The target was a phosphate transport regulator from Alicyclobacillaceae, or possibly one domain of it. Its site lay across helices rich in aspartate and glutamate, with a few hydrophobic side chains among them.

Target sequence: MFKKKNRFFDMLVRITENLLNAALVFQDGLKNYRNGDQLFLSIKPYETAGDEYTHQMIRELNATYMTPIDREDILALATKLDQILDGLEAAANRFDMFDIRTIDTFMLDFAANIVHCSGQLEQAMKALQKRNMLEIRQYTVRINQLENEGDKLMRDSIKSLFARTTDPVEIIKLKEVYEMLEEVSDSCEEAAQVLESIVMTNA

The binder was an antibody Fv, which started as: VH: QVQLQQSGSEMARPGASVKLPCKASGDEFTFLKDHWVKQRHGHGPEWIGNIRNKSGRANYAEKFKNKVTLTVDRSSRTVYMHLSRLTSEDSAVYYCTRKDLHERKSYWGQGTSLTVSS VL: DILMTQTPLSLPVSLGDQASISCRSSQNLRFFLRRRQLEWYLQRPGQSPKLLIYKFSFTASGVPDRFSGSGSGTDFTLKISRVEAEDLGIYYCFQRLKRRSTFGGGTKLEIK

Here is the predicted structure of the unmutated complex.
Amino acid sequence: MFKKKNRFFDMLVRITENLLNAALVFQDGLKNYRNGDQLFLSIKPYETAGDEYTHQMIRELNATYMTPIDREDILALATKLDQILDGLEAAANRFDMFDIRTIDTFMLDFAANIVHCSGQLEQAMKALQKRNMLEIRQYTVRINQLENEGDKLMRDSIKSLFARTTDPVEIIKLKEVYEMLEEVSDSCEEAAQVLESIVMTNA
Amino acid sequence: QVQLQQSGSEMARPGASVKLPCKASGDEFTFLKDHWVKQRHGHGPEWIGNIRNKSGRANYAEKFKNKVTLTVDRSSRTVYMHLSRLTSEDSAVYYCTRKDLHERKSYWGQGTSLTVSS
Amino acid sequence: DILMTQTPLSLPVSLGDQASISCRSSQNLRFFLRRRQLEWYLQRPGQSPKLLIYKFSFTASGVPDRFSGSGSGTDFTLKISRVEAEDLGIYYCFQRLKRRSTFGGGTKLEIK
């Protein structure tokens, strides 16, 4: 028998699709980089849309007595997904604030990692929408692996930074940029951990 | 349930360093962040910083960046707060705390009372 | 850093009264609802703080429904519909951001 469509799952998929699109725009913005202002402005519409979807989710949760999974789990997923997007916007803002003039391979590798994490989250949310709990686990495993890669990338970026410059202003700027980009990957794993908890509860 | 075990009292001399443990028991260690809070007698709490237990990466409030270092020993499930160049202003109760994955529950250690006196 | 200003500093009550405690942030928290979170804590004498409200208005696990949080933007309120003896202590609002967090100065709820 077909499972009933549920608007909360539809909203979670929509939030996650918006996140993936923002990640793709961020990656393209680094590949075709003009300046930090243009990068930040390119992300702003996705943050605005994500904010609206999340407010809509909260209003619907407050107006609905019965939910398909625990309402706390729905709120946690929406919150973690929004934290990823907010972190991406905050990272983009640093390119403008610090007047970043050149894009290095670490920045591009972080962007690719974030795109991959966001893609796995989108697949996981679609699997949740179908109530396929076993399928969700394959995506959360991949996100954990991608976050481990992000941790390694962070370590390598800091080693390279200190090896290539002693200018303390440059170190402060680039260290913060790398740290913020890695935090986006870490936020993706946090969302994956909520999904694993949901699988344990509902499988 | 998560329990956070801290030392009860610590004494130190001005200029010294101290290392305050927070040992976790229970399920969710590697997924979570531990936060540290300073509370001087008769004052409100101050957020010091946090540490991600999986990676060991930490964030600090500006006031504490040059005073505090957070580290984690995953094998013993213990987070350490390192305080350096102690002064009498560092005399306080220090709490470690964490949230569950859904952020609906807050677990707090009993606090470590640090006394810095000459 | 975001400053969190609480009023009143002290709130004398009788058991069974309603109580209302205010918290004001120096910056708008609503715009970053998902990133900047507002929480309320109770600290009883000799105890560590206890979470009452998370994400602005949601009641924490095990907290009685007589506690409610409301507000948006820069102005937030914790209400207690019927004060019980166990509710006495100091109440703190707390804004939580992934990289930086700030406590309010506190409001002492005490018996007249």

Every structure and binding effect here was computed, and none was measured. Numbering runs sequentially along each chain. Binder residues are marked heavy-chain or light-chain, and unmarked residues belong to the target.

## Step 1: Heavy-chain 102 and light-chain 98

We begin with two swaps together, heavy-chain His102Lys in CDR-H3 and light-chain Lys98Arg in CDR-L3. The histidine had rested against Glu72, Asp73 and Ala76, hydrogen-bonding to Asp73, while the light-chain lysine had hydrogen-bonded to Ser187.

The pair was predicted to bind better, and both were kept. In a shifted pose, heavy-chain Lys102 formed a salt bridge with Asp73 and a hydrogen bond to Ser197, while light-chain Arg98 paired with Glu183. Those charge pairs probably helped, though neither swap can take the credit alone.

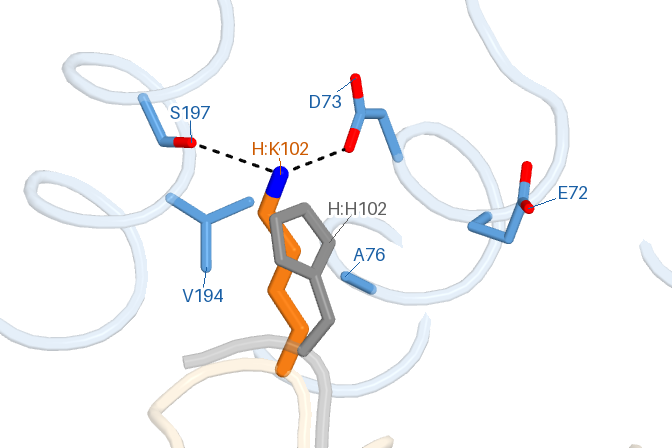
Heavy-chain His102Lys, old side chain in gray and new in orange, with target residues including Asp73, Ala76 and Ser197 in blue. Dashes in these pictures mark polar contacts in a single prediction; some don't hold up in repeat predictions, and the text doesn't count them.

## Step 2: Heavy-chain 32

Next came heavy-chain Leu32Arg in CDR-H1, where the leucine had no lasting contact with the target.

Predicted affinity increased, and the swap stayed. The arginine found no stable partner either, so its contacts do not explain the gain. Extra positive charge may have suited the acidic surface; elsewhere, light-chain Arg35 picked up salt bridges with Glu47 and Asp51.

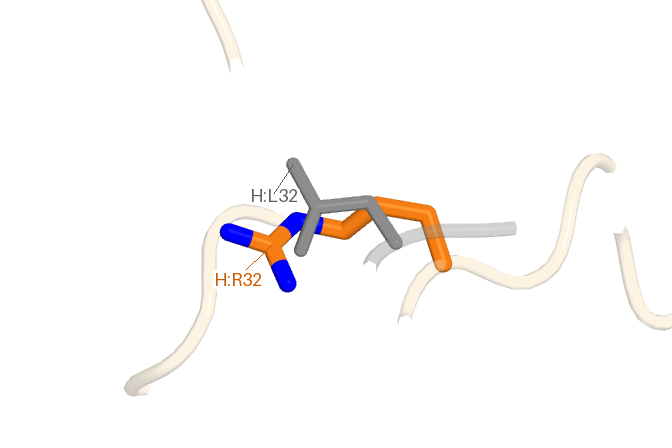
Heavy-chain Leu32Arg, with no target residue near enough to draw.

## Step 3: Heavy-chain 101

Heavy-chain Leu101Arg replaced a leucine that lay against Gln193 and Val194 and made a backbone hydrogen bond to Lys80.

This variant was predicted to bind much more weakly and was dropped. The pose moved, and the arginine touched only Gln193. A partly hydrophobic spot near Lys80 was probably a poor home for positive charge.

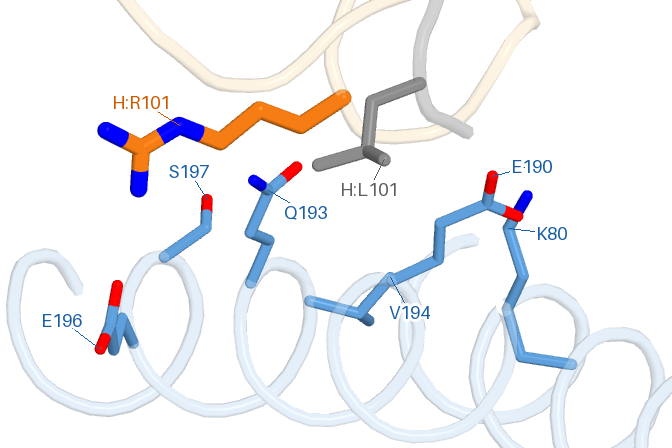
Heavy-chain Leu101Arg near Lys80, Gln193 and Val194.

## Step 4: Heavy-chain 52

In CDR-H2, heavy-chain Arg52Lys changed a residue that leaned on Glu183 and formed a salt bridge with it.

Predicted affinity decreased, so arginine remained. The lysine paired with Asp186 instead, and heavy-chain Lys54 lost its bridge to Glu182. Arginine's longer reach may have let the neighbors share these carboxylates more effectively.

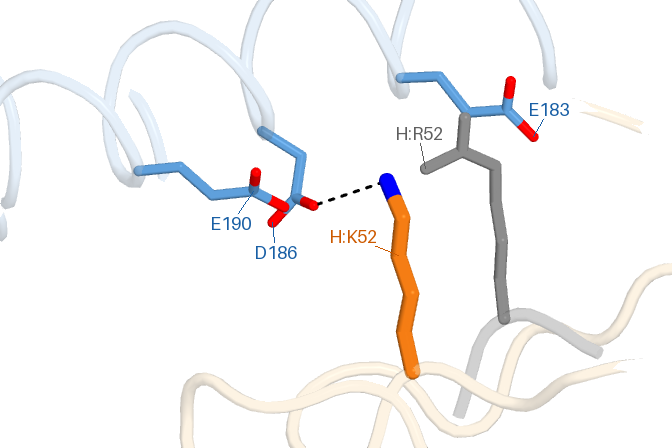
Heavy-chain Arg52Lys beside Glu183 and Asp186.

## Step 5: Heavy-chain 102

Heavy-chain Lys102Arg altered the lysine that bridged to Asp73, touched Ala76 and hydrogen-bonded to Ser197.

The design was predicted to bind worse and was set aside. Arginine kept all those partners, but the pose shifted and heavy-chain Arg52 lost its packing against Glu183. The bulkier tip may have disturbed the wider fit.

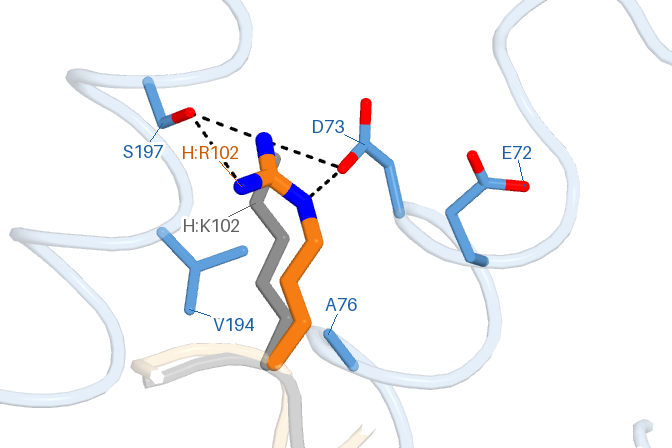
Heavy-chain Lys102Arg among Asp73, Ala76 and Ser197.

## Step 6: Heavy-chain 31

Heavy-chain Phe31Leu addressed a CDR-H1 ring that had touched Gln193 at the start but by now held no consistent contact.

With leucine, the Fv was predicted to bind more tightly, making this the best design so far. The new side chain settled against Asp186, Glu189 and Glu190. Being smaller, it probably fitted along their carbon stems more readily.

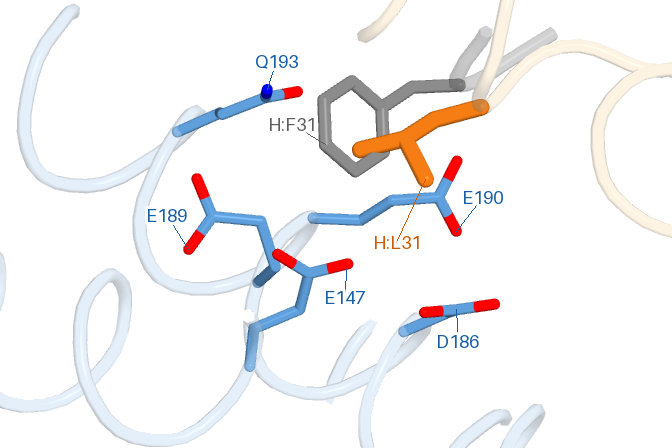
Heavy-chain Phe31Leu near Asp186, Glu189 and Glu190.

## Step 7: Heavy-chain 102

Heavy-chain Lys102Leu put a hydrophobic residue in place of the lysine engaging Asp73, Ala76 and Ser197.

Predicted affinity fell, and lysine was retained. Leucine nestled against Ala76 and Val194 but gave up the salt bridge and hydrogen bond, which apparently mattered more than the new packing.

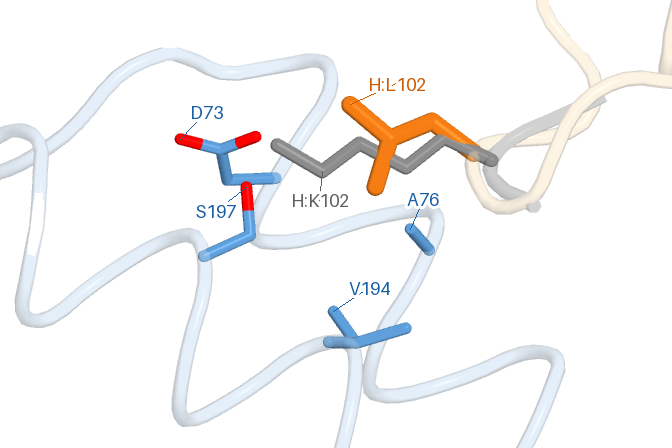
Heavy-chain Lys102Leu with Asp73, Ala76, Val194 and Ser197.

## Step 8: Heavy-chain 32 and light-chain 99

This step combined heavy-chain Arg32Asp with light-chain Arg99Pro. The heavy-chain arginine had by now found a salt bridge with Glu190, while the light-chain one sat near the like-charged Arg94.

Together they were predicted to bind far worse, and neither was kept. Neither replacement held a contact, and heavy-chain Arg57 lost its packing against Glu179 and Glu183. Aspartate may have been repelled by Glu190, or proline may have distorted CDR-L3; this step could not separate the two.

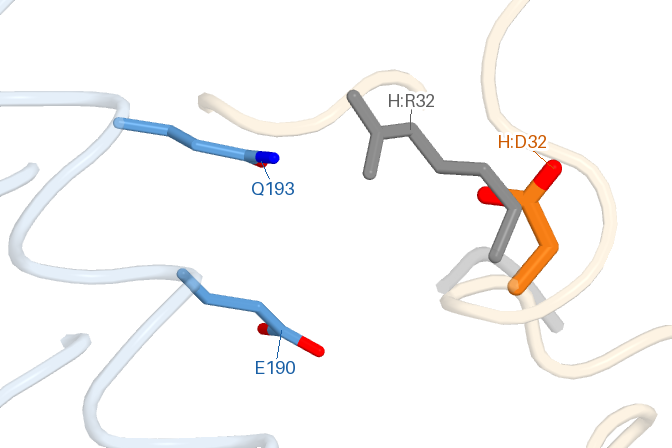
Heavy-chain Arg32Asp near Glu190 and Gln193.

## Step 9: Light-chain 34

Over in CDR-L1, light-chain Arg34Ser shortened a side chain that touched Glu47 and Leu85 and formed salt bridges with Glu47 and Asp82.

The serine design was predicted to bind better and was carried forward. Serine hydrogen-bonded to Asp82 through both backbone and side chain, and touched Gln83. Light-chain Leu33 also gained contact with Thr54 and Ala78. A small residue probably let the loop sit closer, outweighing the lost salt bridges.

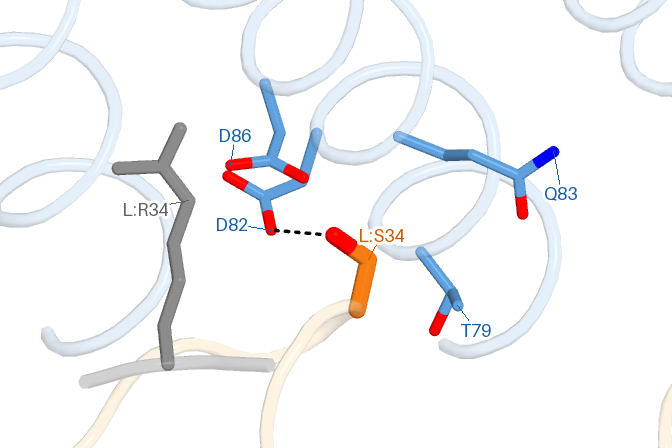
Light-chain Arg34Ser near Asp82 and Gln83, with the old binder overlaid on the new pose.

## Step 10: Heavy-chain 54

Heavy-chain Lys54Thr replaced the CDR-H2 lysine that formed salt bridges with Glu147, Asp151, Glu182 and Asp186.

Predicted affinity decreased sharply, and the swap was discarded. Threonine had no lasting contact, and the Fv adopted a different pose. The lysine's charge had likely anchored the loop in this acidic cluster.

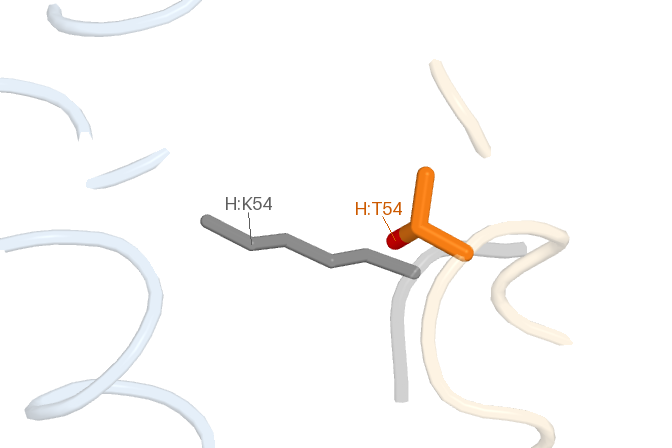
Heavy-chain Lys54Thr, with the old binder overlaid on the new pose and no target residue near enough to draw.

## Step 11: Light-chain 31

Light-chain Phe31Tyr added a hydroxyl to a residue that rested on His55 and hydrogen-bonded to it through the backbone.

Predicted affinity was essentially unchanged, so phenylalanine stayed. Tyrosine only grazed Asp51 and His55, suggesting that close contact here contributed little.

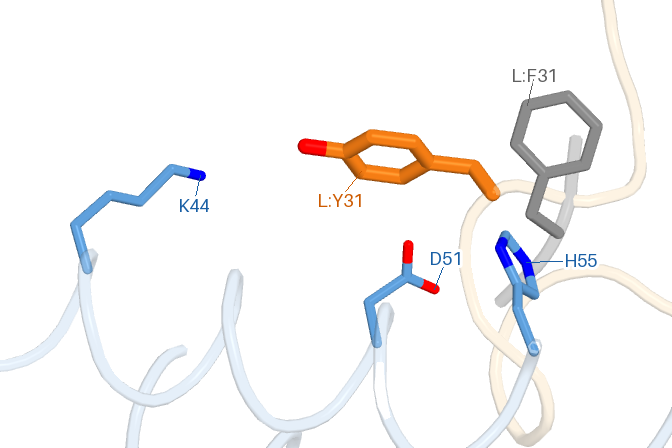
Light-chain Phe31Tyr beside Asp51 and His55.

## Step 12: Heavy-chain 52

Heavy-chain Arg52Ser put a small polar residue where arginine had paired with Glu183.

The result was predicted to bind much worse and was not kept. Serine held no contact, the pose shifted, and heavy-chain Leu31 came away from Asp186, Glu189 and Glu190. Taken with step 4, this suggested that both charge and reach counted.

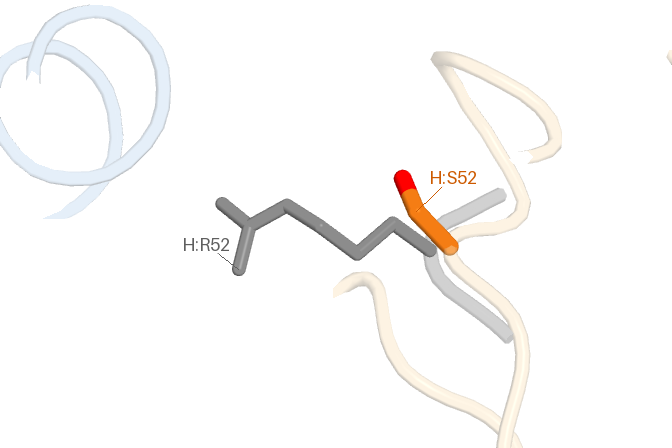
Heavy-chain Arg52Ser, with the old binder overlaid on the new pose and no target residue near enough to draw.

## Step 13: Heavy-chain 31

Heavy-chain Leu31Arg brought positive charge to the position lying against Asp186, Glu189 and Glu190.

It was predicted to bind more weakly, leaving leucine in place. Arginine formed a salt bridge with Glu189 but lost the other partners. A snug fit seemed worth more here than a charge pair.

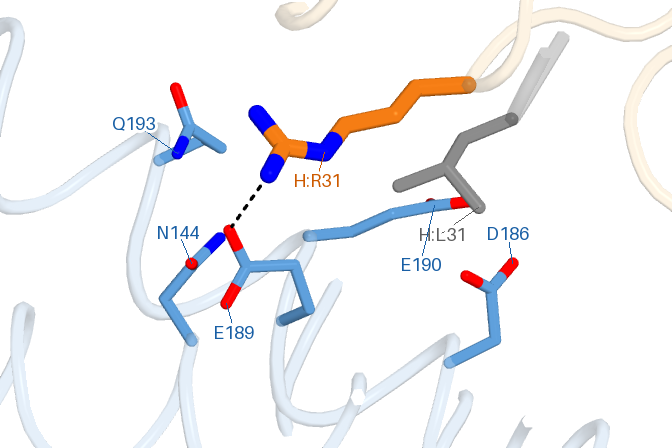
Heavy-chain Leu31Arg near Asp186, Glu189 and Glu190.

## Step 14: Heavy-chain 54 and light-chain 33

Heavy-chain Lys54Tyr arrived together with light-chain Leu33Glu. The lysine had occupied the acidic cluster around Asp151, and the leucine had lain against Thr54, Ala78, Thr79 and Asp82.

Predicted affinity dropped steeply, and both were rejected. The complex could not be modelled reliably, so the new contacts were unknown. Losing the lysine could have been enough, given step 10, but glutamate beside Asp82 may also have hurt.

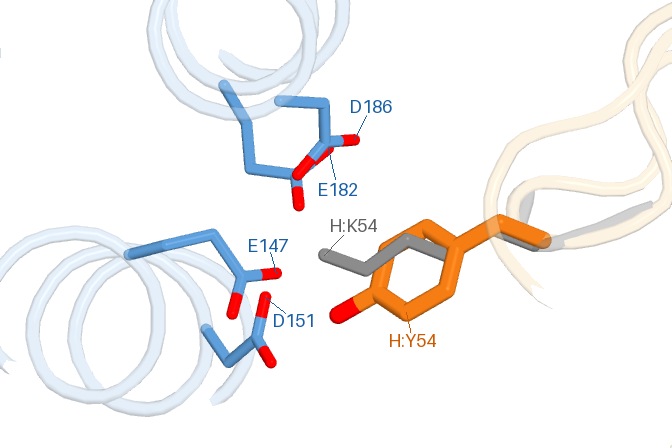
Heavy-chain Lys54Tyr overlaid on the earlier pose, with Glu147, Asp151, Glu182 and Asp186.

## Step 15: Heavy-chain 104

Heavy-chain Arg104Gly removed a CDR-H3 side chain that touched Glu72 and formed a salt bridge with it.

The variant was predicted to bind about equally well and was not adopted. Glycine merely brushed Glu72, but heavy-chain Lys102 now touched that residue and heavy-chain Glu103 paired with Lys80, perhaps compensating.

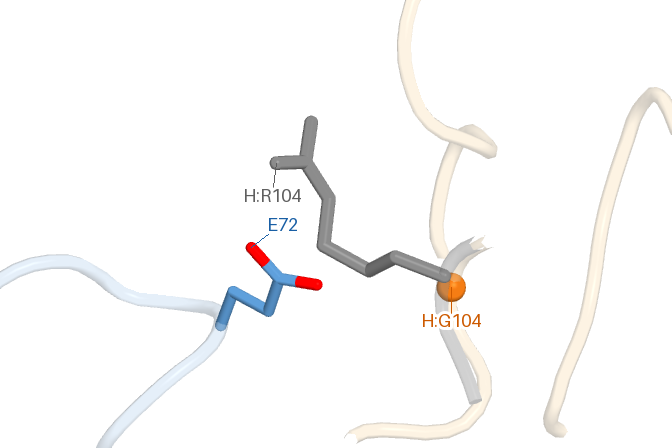
Heavy-chain Arg104Gly beside Glu72.

## Step 16: Heavy-chain 54

Heavy-chain Lys54Pro exchanged the partner of Glu147, Asp151, Glu182 and Asp186 for a rigid ring.

This design was predicted to bind far more weakly, and lysine stayed. As with threonine, the contacts vanished and the pose changed, pointing to the missing charge as the likely shared cause.

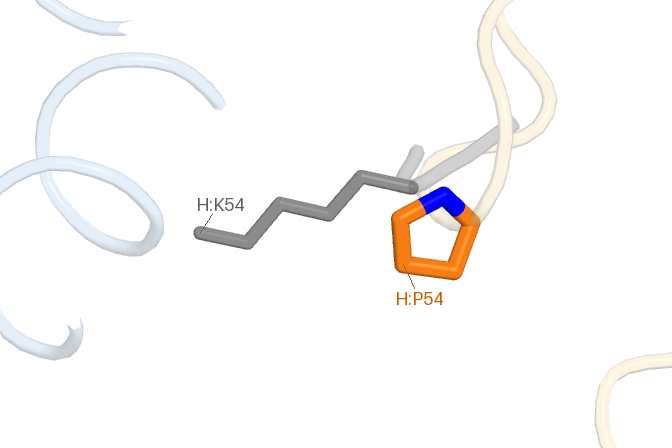
Heavy-chain Lys54Pro, with the old binder overlaid on the new pose and no target residue near enough to draw.

## Step 17: Heavy-chain 31

Heavy-chain Leu31Asn placed a similarly sized polar residue where leucine met Asp186, Glu189 and Glu190.

Predicted affinity decreased, and the swap was dropped. Asparagine hydrogen-bonded to Asp186 and Glu189, but those bonds probably did little more than replace bonds to water, while leucine's packing was lost.

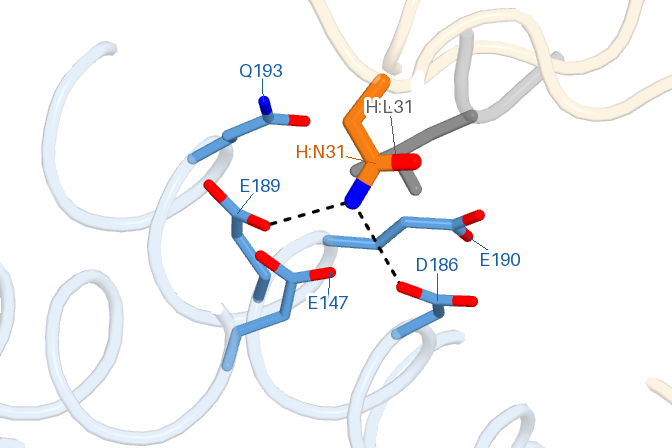
Heavy-chain Leu31Asn near Asp186, Glu189 and Glu190.

## What the target wanted

The best design overall came from step 9. It carried heavy-chain Phe31Leu, Leu32Arg and His102Lys with light-chain Arg34Ser and Lys98Arg, and was predicted to bind far better than the start, with a confidently modelled interface.

Final sequence: VH: QVQLQQSGSEMARPGASVKLPCKASGDEFTLRKDHWVKQRHGHGPEWIGNIRNKSGRANYAEKFKNKVTLTVDRSSRTVYMHLSRLTSEDSAVYYCTRKDLKERKSYWGQGTSLTVSS VL: DILMTQTPLSLPVSLGDQASISCRSSQNLRFFLSRRQLEWYLQRPGQSPKLLIYKFSFTASGVPDRFSGSGSGTDFTLKISRVEAEDLGIYYCFQRLRRRSTFGGGTKLEIK

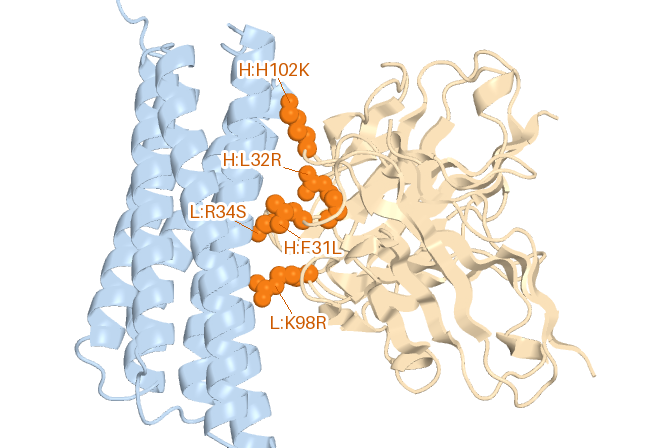
The whole final complex, target in pale blue and binder in pale orange, with changed side chains as orange spheres.

The predictions favored well-placed positive charge: heavy-chain Lys54 among Glu147, Asp151, Glu182 and Asp186, heavy-chain Arg52 at Glu183, and heavy-chain Lys102 at Asp73. Heavy-chain Arg32 also helped, less explicably, whereas heavy-chain Arg104 appeared dispensable.

Elsewhere they favored close fit, with heavy-chain Leu31 along Asp186, Glu189 and Glu190, heavy-chain Leu101 against Val194, and a small hydrogen-bonding light-chain Ser34 at Asp82. Light-chain Leu33 and Phe58 added packing around Ala78 and Leu75, though neither was tested alone.

They argued against neutralizing heavy-chain positions 52, 54 or 102, against treating lysine and arginine as interchangeable, and against putting arginine where leucine or serine already fitted, however acidic the surroundings.